Mutating a minibinder against a YbaB/EbfC family protein

A tryptophan sits on one of the helices that form this site, with leucines and arginines on neighbouring turns. The target is a YbaB/EbfC family nucleoid-associated protein from Nocardiaceae, and the binder has 66 residues. Every structure and every shift in binding described here is computed, and none has been checked by measurement.

Target sequence: MAHTRRRRYQACRVIQAPTGGLVDYLDDWNAEQRELAIKWRRKNADLRTALAAIEVRTTSPNGEIGVTVDGQGNVTNVRLTPQGLRVGDARLSQVMLETIQRAQGEARRKADEAARPYTSDPDAVTAKKALHDLLGNPPADE

Starting binder: MSSREELLERRARRLYERLYRVLASRGPVSPAERERAERAARFLVRNYPGFDLDDLVDMYRFFYLR

Here is the predicted structure of the unmutated complex.
Amino acid sequence: MAHTRRRRYQACRVIQAPTGGLVDYLDDWNAEQRELAIKWRRKNADLRTALAAIEVRTTSPNGEIGVTVDGQGNVTNVRLTPQGLRVGDARLSQVMLETIQRAQGEARRKADEAARPYTSDPDAVTAKKALHDLLGNPPADE
Amino acid sequence: MSSREELLERRARRLYERLYRVLASRGPVSPAERERAERAARFLVRNYPGFDLDDLVDMYRFFYLR
């Protein structure tokens, strides 16, 4: 490459990375990895949208309380009923905790199901296996 | 350490800091979790060089933590 302006792209196209920024280095490294990253960025955006749409509404068995939980398990709404207001504070507290826990379990199941088409992609299976081989399975209650 | 190795180590530290924030948002982070996040960060930057850090965080979140 004869001139500085043309050198920013052509002279160092071979496998050796320039001392420039990491982004330039990655662009020179592996076009296949870049295409994979673009595909994954689109899939990640789709998955985030699907998870953001999850809304779980659960009521207690006797109708004392209703709760709403989002796809991350956050409680976003609590609804009391006249029947719930009559059961007393100790019973209401217990029913609320149980109802929240059921709603969070269902939200987790919905999140896992929404992720299944994404995580069944062969590239995702390869990445998941590599991480689990390297790190071991995550402890359930960590 | 070569210049390439230095770039990868800096990127791994940046990824690790983000993974740590994800772990810390879920509760206290044990030493074992921290060490696994450090190993994951080094692995991901080296094996998926075309991915930006946000994509790598999502890979860790979706494929390891779920």

Each step mutates the working design, meaning the best binder so far, and is judged against it.

1. Binder D58, on helix 3, forms a salt bridge with target R48. Is the D58F variant predicted to bind more strongly? Yes, it appears to, and it becomes the working design. The pose shifts, and the ring lies against target N44, L47, R48 and L51. Covering this partly greasy patch probably repays the lost charge pair.

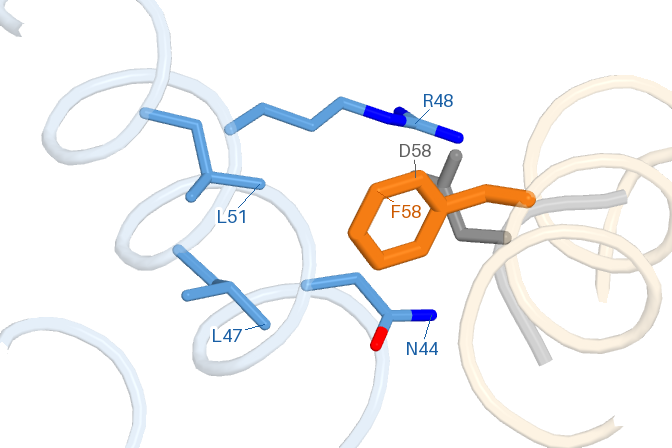
D58F beside target N44, L47, R48 and L51, with the old side chain gray, the new one orange and the target's residues blue. Only one of the repeated predictions is pictured each time, with dashes for its possible hydrogen bonds; the discussion ignores those that don't recur across predictions.

2. On helix 3, binder D54 makes a backbone hydrogen bond with target R48, and D55 a salt bridge. How does predicted binding shift, if at all, with D54S and D55V? It shifts downward, and the pair is dropped. The complex cannot be placed reliably. Removing two acids beside an arginine may be the cause, though their effects cannot be separated.

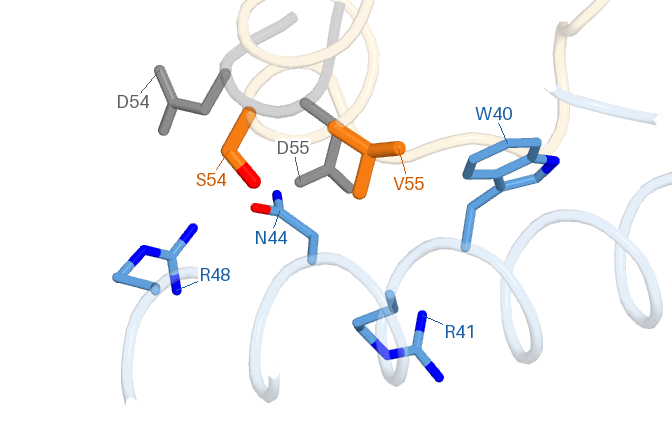
D54S and D55V near target W40, R41, N44 and R48.

3. Binder D52, in the loop before helix 3, now has no lasting contact with the target. What does D52Y do to the modelled strength of the complex? It strengthens it, and the mutation is kept. The tyrosine reaches target P18, L22 and R41, and in the shifted pose binder D55 gains contacts with target R41 and N44. The ring seems to extend the interface.

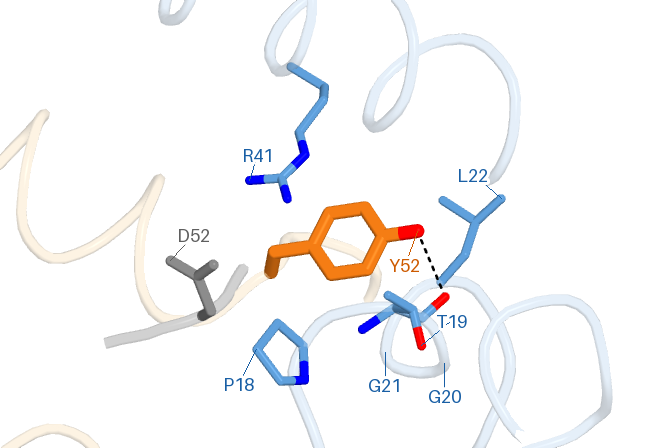
D52Y with target P18, L22 and R41.

4. Binder Y52 rests on target P18, L22 and R41. Were the binder to carry Y52G, how would it fare? Likely worse, so tyrosine stays. Glycine holds no steady contact, the pose moves, and binder F58 and F62 lose target Y118. A large side chain here may help seat the neighbouring helix.

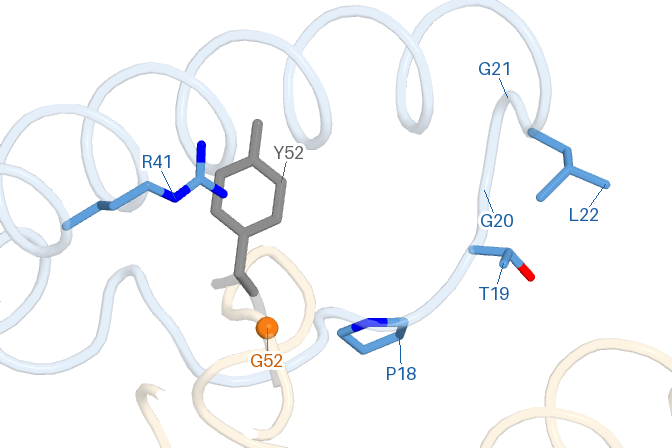
Y52G with target P18, L22 and R41.

5. Binder F51, in the same loop, touches target L36, A37 and W40, while F58 touches target N44, L47, R48 and Y118. Do F51Y and F58Y undermine what the working design does well? Yes, predicted binding falls sharply, and both are discarded. No dependable arrangement emerges. An added hydroxyl may be costly to bury at either site.

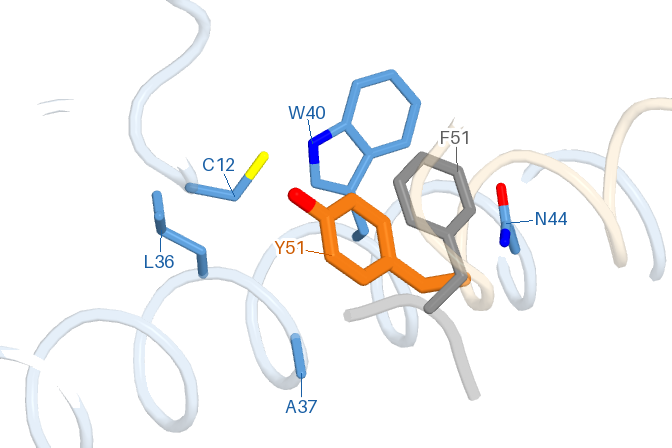
F51Y among target L36, A37 and W40.

6. Binder N47, on helix 2, has no stable partner, and F62, on helix 3, meets target L47, A115, Y118 and T119. Are N47K and F62W together expected to enhance or reduce affinity? They are expected to enhance it, and both carry forward. The lysine only grazes target Q33. The tryptophan spans target L47, L51, A111, A115 and Y118, plausibly filling this hydrophobic hollow better, although neither mutation is tested alone.

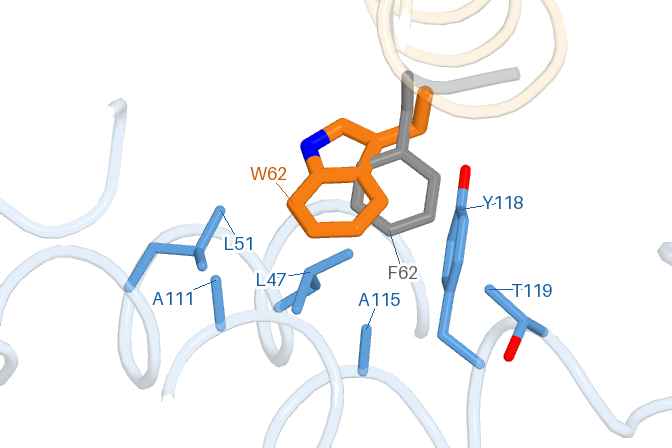
F62W among target L47, L51, A111, A115 and Y118.

7. Binder A40, on helix 2, sits against target L135. Is the A40Y variant predicted to bind more strongly? No, it appears weaker, and alanine stays. The tyrosine adds target L131, but the pose shifts, and binder L44 loses that same leucine while R36 loses target P139. The ring may be too bulky for so close an approach.

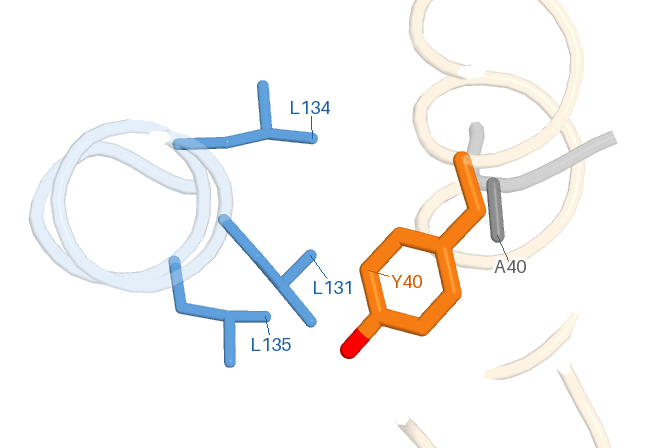
A40Y facing target L131, L134 and L135.

8. Binder P49, in the loop, leans on target W29, and Y60, on helix 3, brushes target L135. Which way does predicted binding move with P49T and Y60I? Downward, so neither is kept. Threonine still meets target W29, and isoleucine skims target L131. Elsewhere, binder R36 loses its salt bridge to target E142, and R66 leaves target R108. The local contacts do not explain the decline.

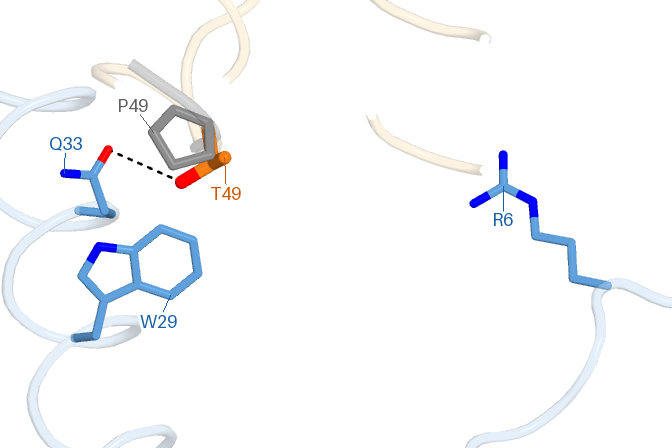
P49T near target R6, W29 and Q33.

9. Binder F51 nestles against target L36, A37 and W40. What does F51R do to the modelled complex? It weakens it greatly and is discarded. The binder finds no reliable placement, probably because a charged group suits this nonpolar surface poorly.

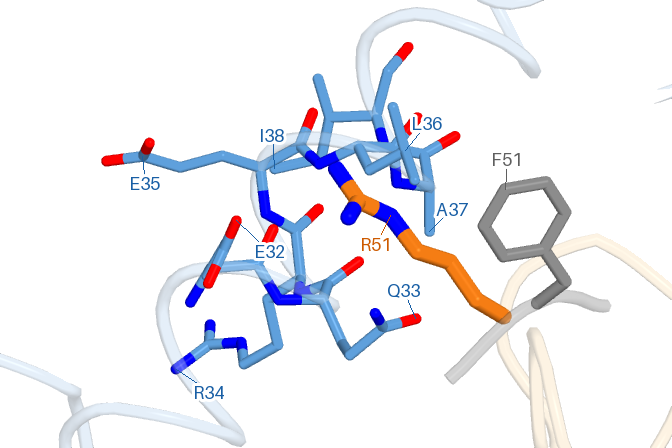
F51R overlaid on the earlier pose, near target Q33, L36 and A37.

10. Binder Y48, in the loop, contacts target L36. Binder D55 forms salt bridges with target R41 and R48 and a hydrogen bond with target N44. How would a binder carrying Y48L and D55K fare? Likely far worse, and the pair is dropped. Its position on the target is uncertain. Lysine between two arginines should be repelled, though the leucine may also contribute.

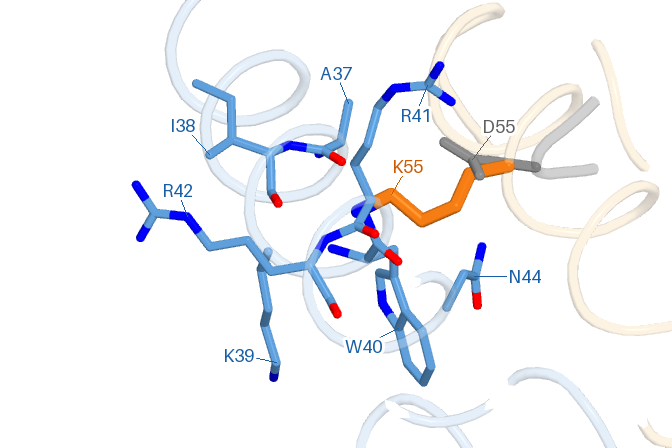
D55K overlaid on the earlier pose, near target W40, R41 and N44.

11. Binder S30, in the loop before helix 2, hydrogen-bonds to target E142. Does S30T undermine the working design? No, it keeps pace in the prediction, but is not adopted. Threonine makes no lasting contact, so this bond to the target's last residue seems dispensable.

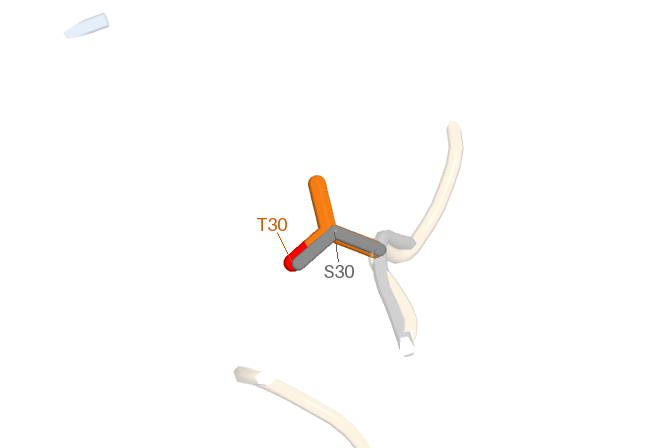
S30T with the old binder overlaid on the new pose and no target residue close enough to draw.

12. Binder Y48 lies against target L36. Is Y48H expected to raise or lower affinity? It is expected to lower it, so tyrosine remains. Histidine gives up the leucine and only just reaches target A127, and binder R66 loses target R108. The smaller, more polar ring probably covers this spot less well.

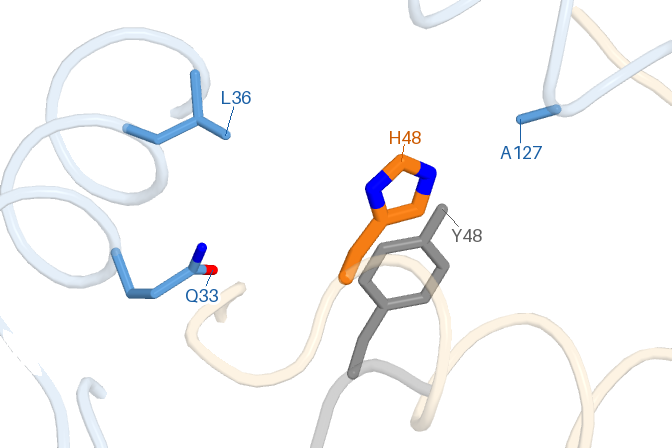
Y48H with target Q33, L36 and A127.

13. Binder D55 links target R41, N44 and R48. Is the D55L variant predicted to bind more strongly? No, it appears far weaker and is set aside. No trustworthy binding mode is found. Leucine is similar in size and branching to aspartate, which suggests that the charge and hydrogen bonding matter.

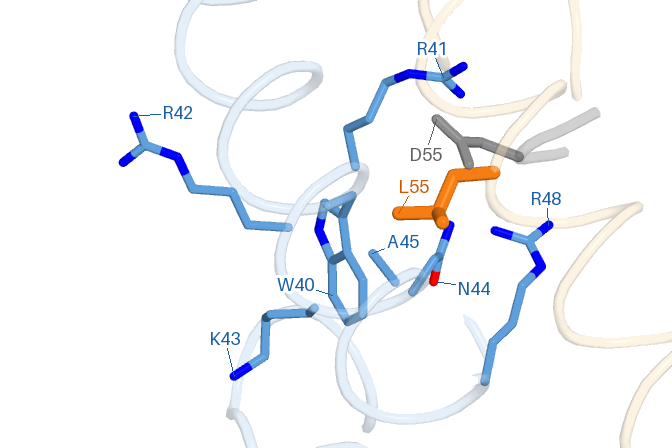
D55L overlaid on the earlier pose, near target R41, N44 and R48.

14. Binder R39, on helix 2, hydrogen-bonds to the backbone of target L134 and touches target L135. Binder F51 covers target L36, A37 and W40. How does predicted binding respond to R39W and F51V? It shifts downward, and neither is kept. In an altered pose, tryptophan meets target L134 and P139 without the hydrogen bond, and valine misses target A37. Either loss could be responsible.

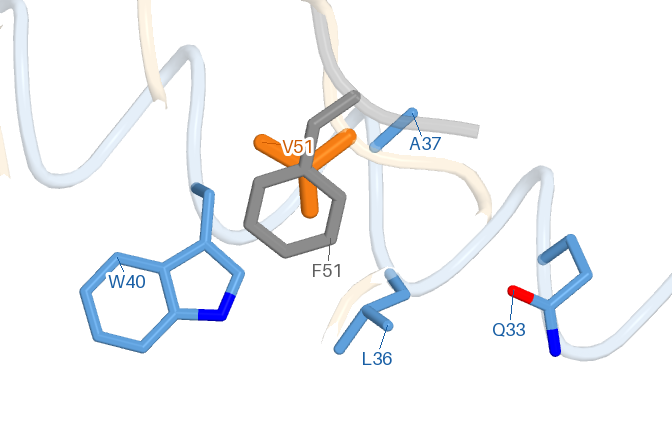
F51V with target Q33, L36, A37 and W40.

15. Binder P49 touches target W29, while M59, on helix 3, lightly contacts target N44 and Y118. What do P49F and M59V do to the modelled complex? They weaken it severely and are dropped. There is no dependable structure to inspect. Proline may shape the loop, but valine is also a poor helix former, so the cause stays open.

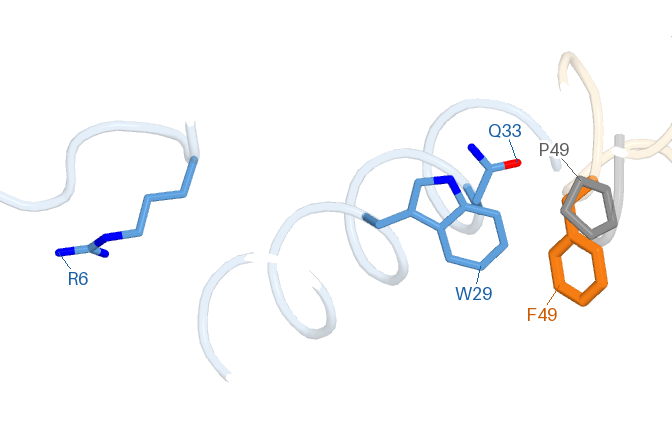
P49F near target R6, W29 and Q33.

16. Binder D55 pairs with target R41 and R48 and hydrogen-bonds to target N44. Were it replaced through D55E, how would the binder fare? Likely far worse, so aspartate stays. The binder is no longer placed with any certainty. Glutamate keeps the charge but is one carbon longer, suggesting that the exact reach of the acid matters too.

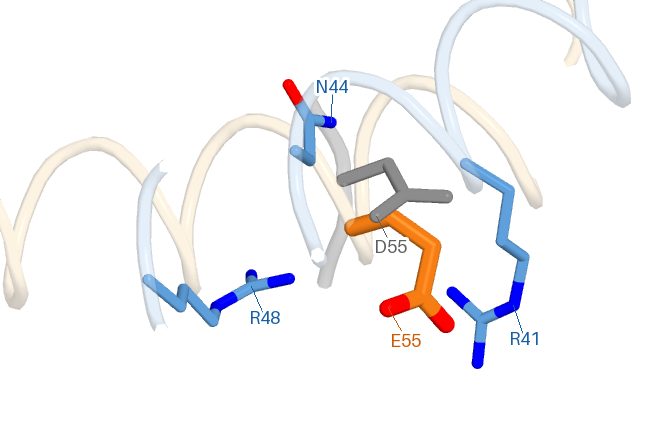
D55E overlaid on the earlier pose, with target R41, N44 and R48.

17. Binder L44, on helix 2, touches target L131. Binder F63, on helix 3, contacts target W40, Y118, A124, A127 and K128, with a backbone hydrogen bond to target H132. Do L44F and F63L undermine the working design? No, they are predicted to build on it, and both are kept. F44 holds target L131, which binder Y64 now also reaches, while L63 retains only target W40, Y118 and A124. Moving bulk between the two positions may improve the fit, but neither can be credited alone.

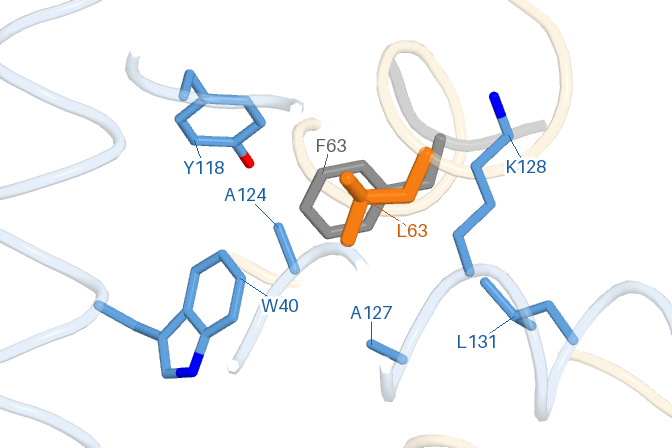
F63L among target W40, Y118, A124, A127, K128 and L131.

The best design overall carries L44F, N47K, D52Y, D58F, F62W and F63L. It is predicted to bind far better than the start, and its interface is modelled with confidence.

Final binder: MSSREELLERRARRLYERLYRVLASRGPVSPAERERAERAARFFVRKYPGFYLDDLVFMYRWLYLR

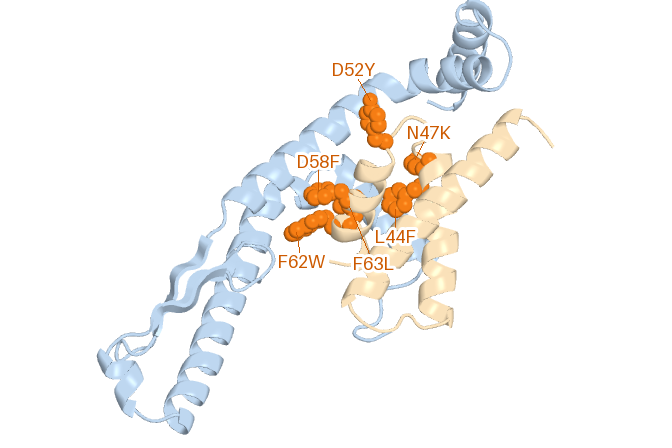
The final complex, with the target pale blue, the binder pale orange and the side chains that differ from the start as orange spheres.

The predictions favor a broad hydrophobic face with one precisely placed acid. Binder F51 covers target L36, A37 and W40, and M59 and L63 also meet that tryptophan. Aromatic rings at binder 58 and 62 suit the surface around target L47 and Y118, with the tryptophan at 62 adopted as part of a pair. Binder F43, F44 and Y64 gather around target L131. Tyrosine is favored at binder 48, against target L36, and at 52, against target R41. At binder 55, the predictions favor aspartate, bridging target R41, N44 and R48.

They disfavor replacing that aspartate, even with glutamate, as well as a positive charge at binder 51, a bulky ring at 40, histidine at 48 and glycine at 52. Binder P49 is safest left alone, although it is only ever changed alongside another residue.